The surface of methylmalonyl-CoA epimerase covered by this nanobody combines a lysine-bearing helix, hydrophobic side chains from nearby strands and loops, and a stretch of loop with accessible backbone. The enzyme came from Alphaproteobacteria, and the sequence used may represent one domain of it. Every structure and outcome here was computed, with a model judging each interface, and none was measured.

Target sequence: MDNKKVNHIAIAVPNIEKAALSWEKALGMEKSEIMILKDHGVKVVFLEFANLKIELLEPLNNESPITKFLKKNPKGGIHHICFEIKNIRDTIKVLKEKKINILGDGNPKNGAHEKPVIFLHPNDLSGTLVELEET

Starting nanobody: EVQLQESGGGLVQAGGSLRLSCAASGRTDDINYVGWFRQAPGKEREFVAEINELYDMTYYADSVKGRFTISRDNAKNTVYLQMNSLKPEDTAVYYCAAILDDTSDYGYWGQGTQVTVSS

Co-folded model of the target and the binder:
């Protein structure tokens, strides 16, 4: 059995500067610089832990893909979990054989980290949005 | 108390295109999913496409991938199904449906709109 590594846990937040300060205060970690990802409609800050990253996401505008998530979760919350995989096309083949549903057109897209990614349908994973990222 | 109204159906020749609209009213902020289903005469209703409103993610049946595109206009509370490269087997009544916070499956349905693709 291959052990999958968690790359990050993404947390949608209403204000990334305030959230980063709260996380730093609570857990004493360094934050990255704020990155603006226009193609993804978000601002991003990473909080590096020894074994994974926390990715804080703030919408850039009302058209951001996370805006409705925040309307339903105005204080913020976990948006998705990203696992690393070695070969995305082999993984897609296995997932299709197992009848696990891949979102979108079923093909990899460039993720926020400039790596190929797919997202799995939340209904297959207890309502959890899961991202798989090729490393 | 969500009302869904489909429009845009009609008669089209094979290879043609149609765009269906699903206008939502009422508790539109509580919608988690909007989906399109279709039912041909004598057949069971089948899934076509859906959009997850919470994550802004789409999902398609294999039979329509690459030909159909689901999208939304949040300002108008309207979801669209763009149907390209239509085939006679796409002939069906198309239904818009929604999953809200208070249901675990598609529990709110429109009246349906007829799509007929002639050869």

Residues were numbered sequentially along each chain, without an antibody numbering scheme. In the starting model, the binder's CDR2 made most of the contacts. Its L54, Y55 and D56 lay along the target's P65, F69 and K72, with Y55 also reaching H79, P122 and L129. The binder's M57 through Y60 ran past the target's N101, L103 and G104, while its E50, Y33 and Y59 gathered around the target's H121. From CDR1 and CDR3, I31, N32 and D101 made polar contacts with the target's K72. Each mutant was built on the best design so far, the current lead, and compared with it.

The first mutant, Y33Q+Y59F, was a better predicted binder. In CDR1, Y33 had rested against the target's H121, whereas glutamine found no lasting partner. In CDR2, losing the hydroxyl at position 59 removed a hydrogen bond to the target's N101, but the phenyl ring still lay against N101 and H121 and now reached L103 as well. The binder's I31 also lost its backbone hydrogen bond to the target's K72. A less polar ring may have suited the pocket beside that leucine, although neither substitution was tested alone and neither could take the credit. Both were carried forward.

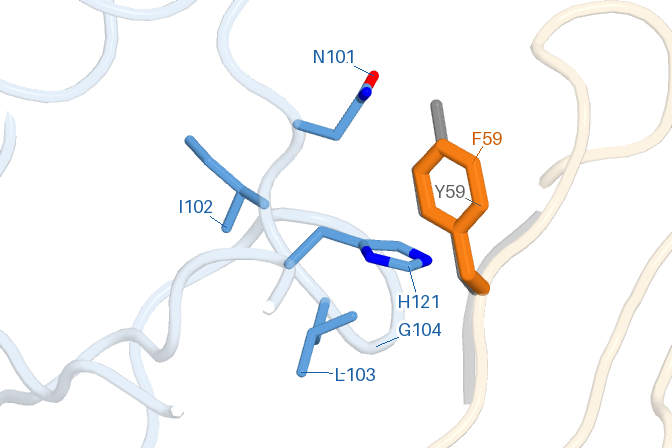
Y59F beside the target's N101, I102, L103, G104 and H121, with the old side chain in gray, the new one in orange and target residues in blue. In every panel, a dashed line is a polar contact in that particular model; the text goes by what most predictions agree on, which may be fewer bonds.

With T58I, the modelled interface deteriorated sharply. This CDR2 threonine had formed a backbone-to-backbone hydrogen bond with the target's G104, and the mutant could not be placed reliably on the target. Isoleucine has the same backbone groups, so that bond alone did not explain the result. Its extra bulk, or the missing hydroxyl, may have disturbed the local fit. Threonine stayed.

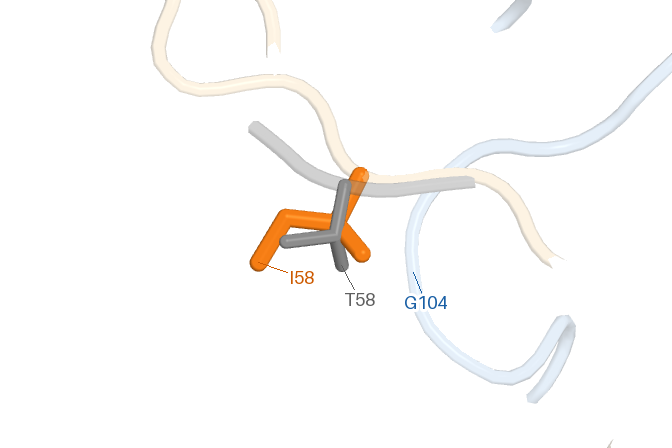
T58I near the target's G104, with the mutant laid onto the earlier design's pose.

F59S ranked far worse than the current lead. Where phenylalanine had pressed against the target's N101, L103 and H121, serine only grazed L103, G104 and H121. A backbone hydrogen bond that the current lead made from I31 to the target's K68 also disappeared. Such a small, polar side chain probably left the space between the target's loops unfilled, and it was discarded.

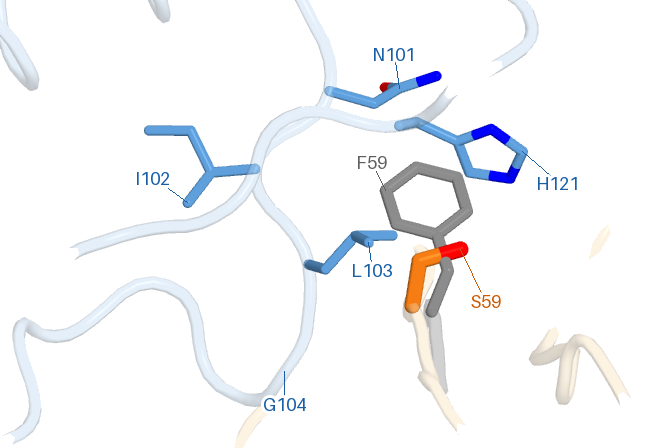
F59S among the target's N101, I102, L103, G104 and H121.

Changing two CDR2 neighbours together, L54N+Y55L, gave much weaker predicted binding. The leucine at 54 had lain against the target's helix, and the tyrosine at 55 had reached into the patch around the target's F69, H79 and L129. The mutant had no dependable binding pose. One substitution made a hydrophobic position polar and the other removed an aromatic ring, so either or both could have been responsible. Neither was kept.

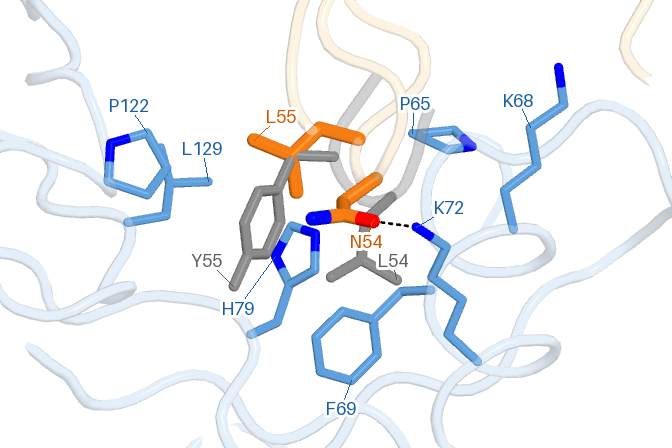
L54N+Y55L with the target's P65, K68, F69, K72, H79, P122 and L129.

E50F was predicted to be very harmful. The glutamate, at the start of CDR2, had hydrogen-bonded to the target's H121, and with phenylalanine there the model could not settle on a complex. The ring cannot replace a carboxylate as a hydrogen-bond partner, and it may also have crowded the histidine. The current lead kept E50.

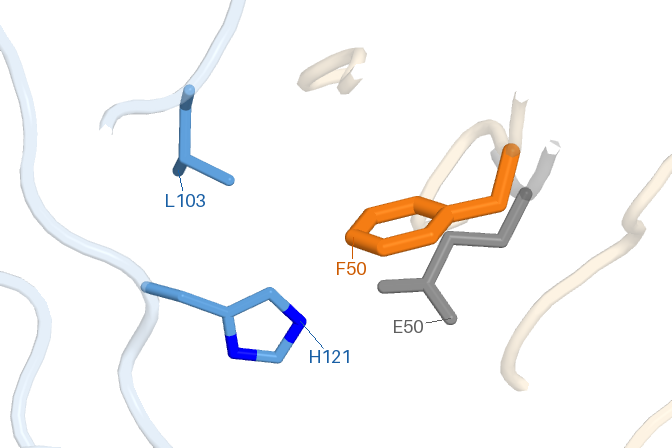
E50F next to the target's L103 and H121.

The CDR1 substitution T28V left the ranking essentially unchanged. Threonine had made no consistent contact with the target, and valine only brushed the target's K68. Exchanging a hydroxyl for a methyl group at the rim of the interface apparently mattered little, and valine was not adopted.

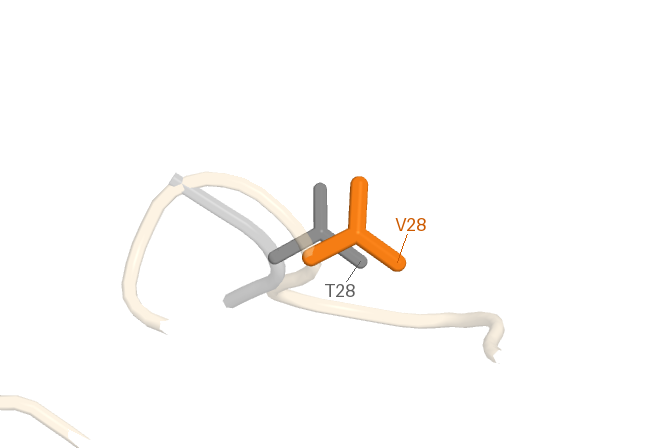
T28V, with no target residue close enough to be drawn.

One residue along, D29E was predicted to be harmless, though it brought no gain. Aspartate and glutamate both made a backbone hydrogen bond to the target's K72, while the binder's E53 lost its packing against the target's K68. A longer side chain of the same charge plausibly had little bearing on a contact made through the main chain. The current lead stayed as it was.

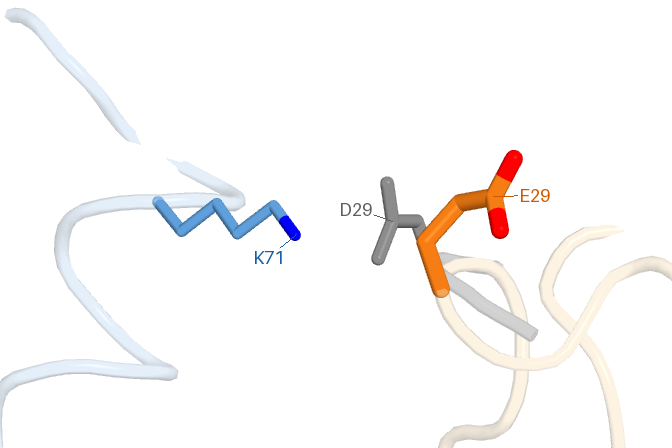
D29E near the target's K71.

Predicted binding was stronger with E53Y, in CDR2. The glutamate had packed against the target's K68, yet the tyrosine made only glancing contact with it. The gains appeared elsewhere in the binder, where D29 formed a backbone hydrogen bond to that lysine and L54 came to rest against it. Tyrosine may therefore have acted indirectly, by adjusting how the neighbouring loops met the helix. This mutant became the current lead.

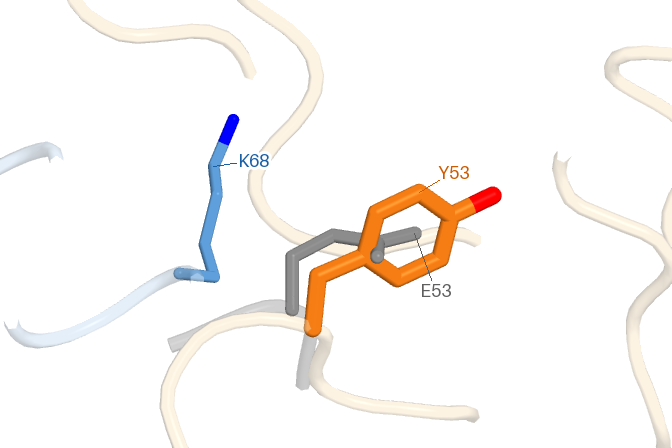
E53Y beside the target's K68.

F59L made a poorer predicted binder. In the current lead, the phenylalanine contacted the target's N101, I102, L103 and H121, and leucine held on to all of these except I102. The setback was milder than with serine, suggesting that a hydrophobic side chain did part of the job but that a broad, flat ring filled the site better. Phenylalanine was retained.

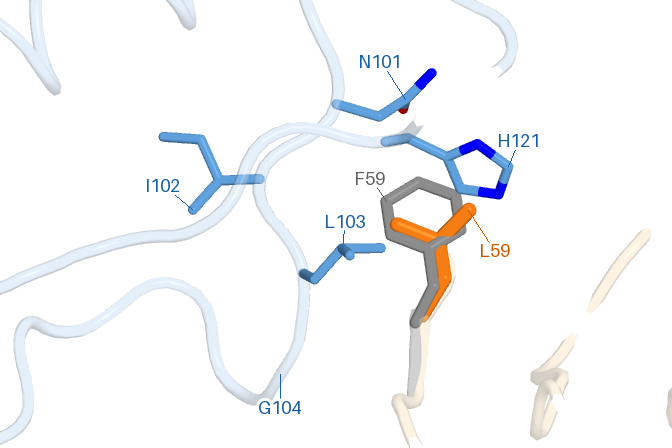
F59L against the target's N101, I102, L103, G104 and H121.

The mutant carrying E50Q ranked much worse. Glutamate's hydrogen bond to the target's H121 gave way to a model with no trustworthy placement of the binder. Glutamine is almost the same size and can still form hydrogen bonds, so crowding was an unlikely cause here. Taken with E50F, this pointed to the negatively charged carboxylate itself as the feature needed beside the histidine. E50 again stayed.

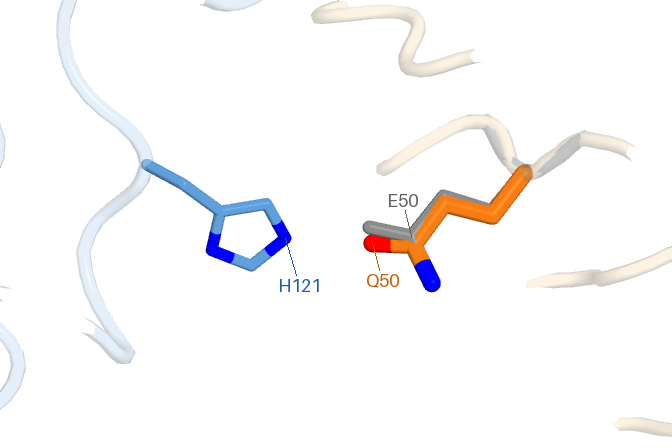
E50Q by the target's H121, with the mutant superimposed on the earlier design's pose.

With L54I, the modelled interface improved. In the current lead, this CDR2 leucine had leaned on the target's K68 and K72, whereas isoleucine packed against the target's F69. The two side chains are isomers, but isoleucine branches closer to the backbone. That shape seemed to trade flexible lysines for an aromatic ring, a more natural partner for a hydrocarbon side chain. The substitution joined the current lead.

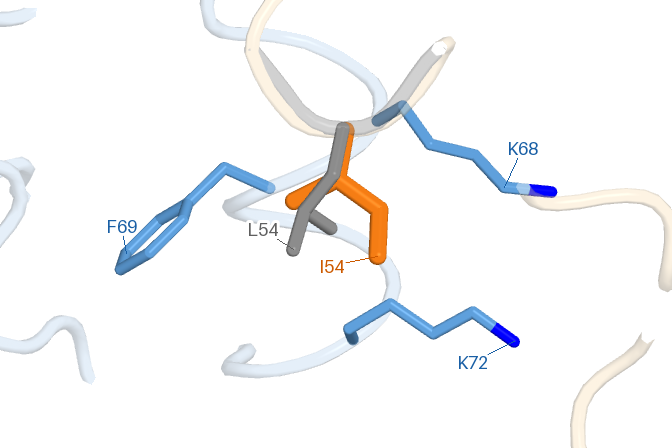
L54I with the target's K68, F69 and K72.

I31R, in CDR1, weakened predicted binding greatly. Isoleucine's backbone had hydrogen-bonded to the target's K68, but arginine had no stable contact, and the nanobody adopted a different pose. A positive charge close to a lysine-rich helix may have been repelled, although the changed pose made any single cause hard to assign. Arginine was dropped.

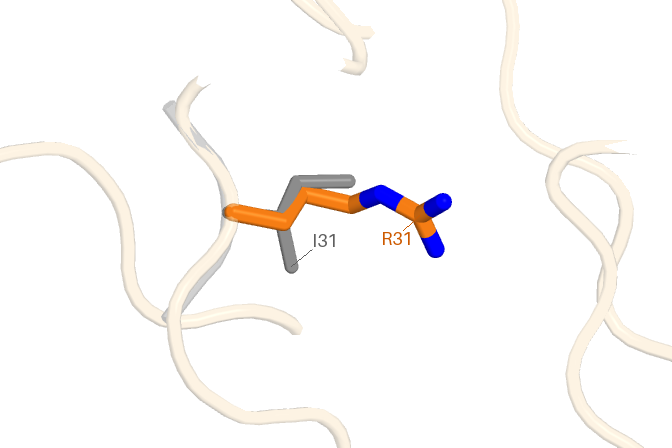
I31R, with the old binder laid onto the new pose and no target residue near enough to be drawn.

The CDR2 pair Y53I+M57A produced a far poorer predicted binder. Isoleucine at 53 packed against the target's K68, which tyrosine had only skimmed, and the binder's D29 gained a backbone hydrogen bond to the target's K72. Meanwhile, methionine at 57 had covered the target's L103 and F119, and alanine scarcely reached L103. Uncovering that hydrophobic patch was a plausible cause, but the pair also removed the helpful Y53, so the effects could not be separated. Both were left behind.

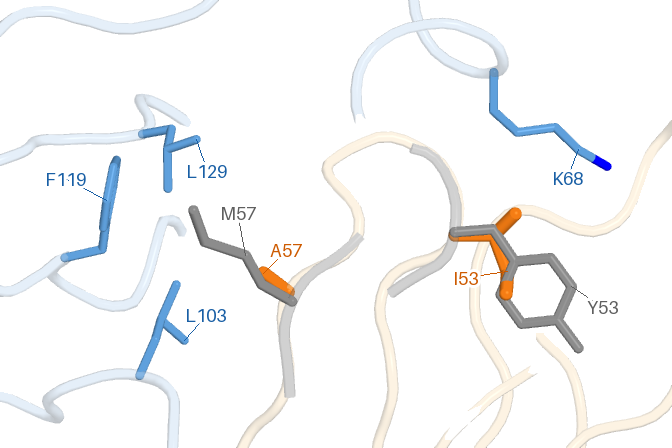
Y53I+M57A with the target's K68, L103, F119 and L129.

Y55D caused a severe deterioration of the modelled interface. The tyrosine had nestled against the target's F69, H79 and L129, while the aspartate mutant yielded no convincing pose. A short, charged side chain would cover little of this largely nonpolar patch and would be costly to strip of water. Tyrosine remained.

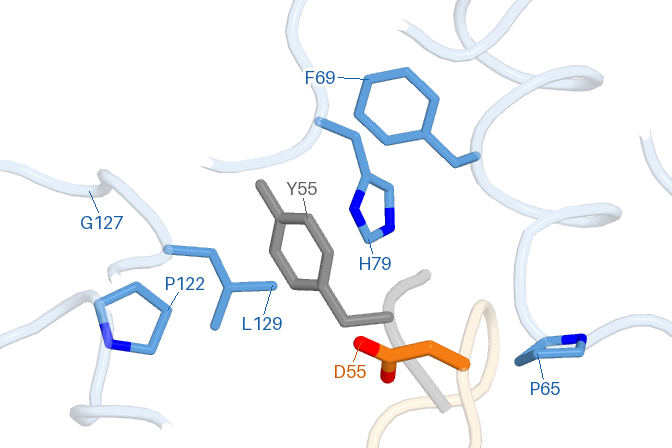
Y55D near the target's P65, F69, H79, P122, G127 and L129, with the mutant placed on the earlier design's pose.

At the same position, Y55R was predicted to be strongly harmful. Arginine still packed against the target's L129, but tyrosine's contacts with F69 and H79 were gone. Length alone evidently did not substitute for the ring. Since both charges fared badly, as did the double mutant containing leucine, the site appeared to prefer an uncharged aromatic side chain. The current lead was unchanged.

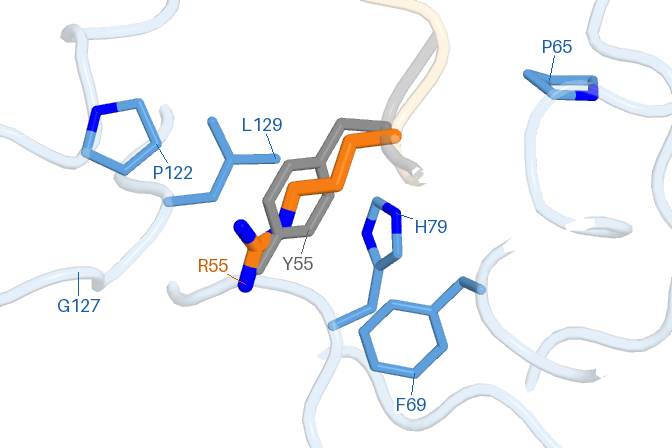
Y55R among the target's P65, F69, H79, P122, G127 and L129.

The best design overall carried Y33Q+E53Y+L54I+Y59F. It ranked far better than the starting nanobody, and its interface was predicted with confidence.

Final nanobody: EVQLQESGGGLVQAGGSLRLSCAASGRTDDINQVGWFRQAPGKEREFVAEINYIYDMTFYADSVKGRFTISRDNAKNTVYLQMNSLKPEDTAVYYCAAILDDTSDYGYWGQGTQVTVSS

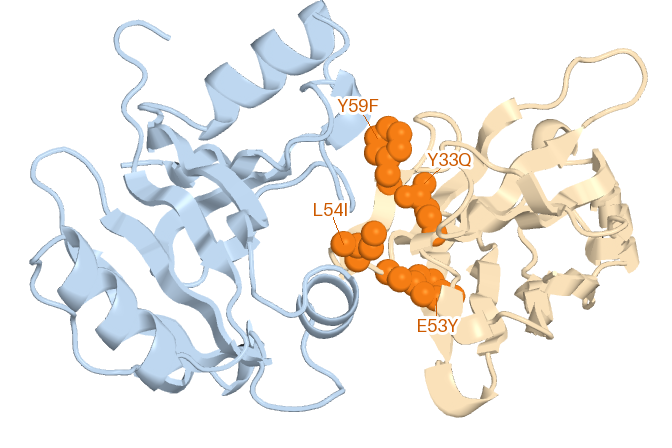
The whole final complex, with the target in pale blue, the binder in pale orange and the side chains that differ from the start as orange spheres.

For this target, the predictions favored an interface carried by CDR2. They called for glutamate at binder position 50 to meet the target's H121, tyrosine at 55 against the target's F69, H79 and L129, and phenylalanine at 59 across the target's N101, I102, L103 and H121. Isoleucine at 54 suited the target's F69, and tyrosine was preferred to glutamate at 53 despite little direct contact. Threonine was worth keeping at 58, where the backbone paired with the target's G104. So, probably, was methionine at 57 over the target's L103 and F119, though it was never changed alone.

Around this core, the favored design engaged the target's K68 through the backbone of D29 and I31, and the target's K72 through a hydrogen bond from N32 and a salt bridge from D101. Conservative substitutions at binder positions 28 and 29 made little difference. The predictions argued against neutralizing position 50, placing a charge at 55, shrinking the ring at 59, putting isoleucine at 58, or bringing arginine at 31 toward the target's lysines.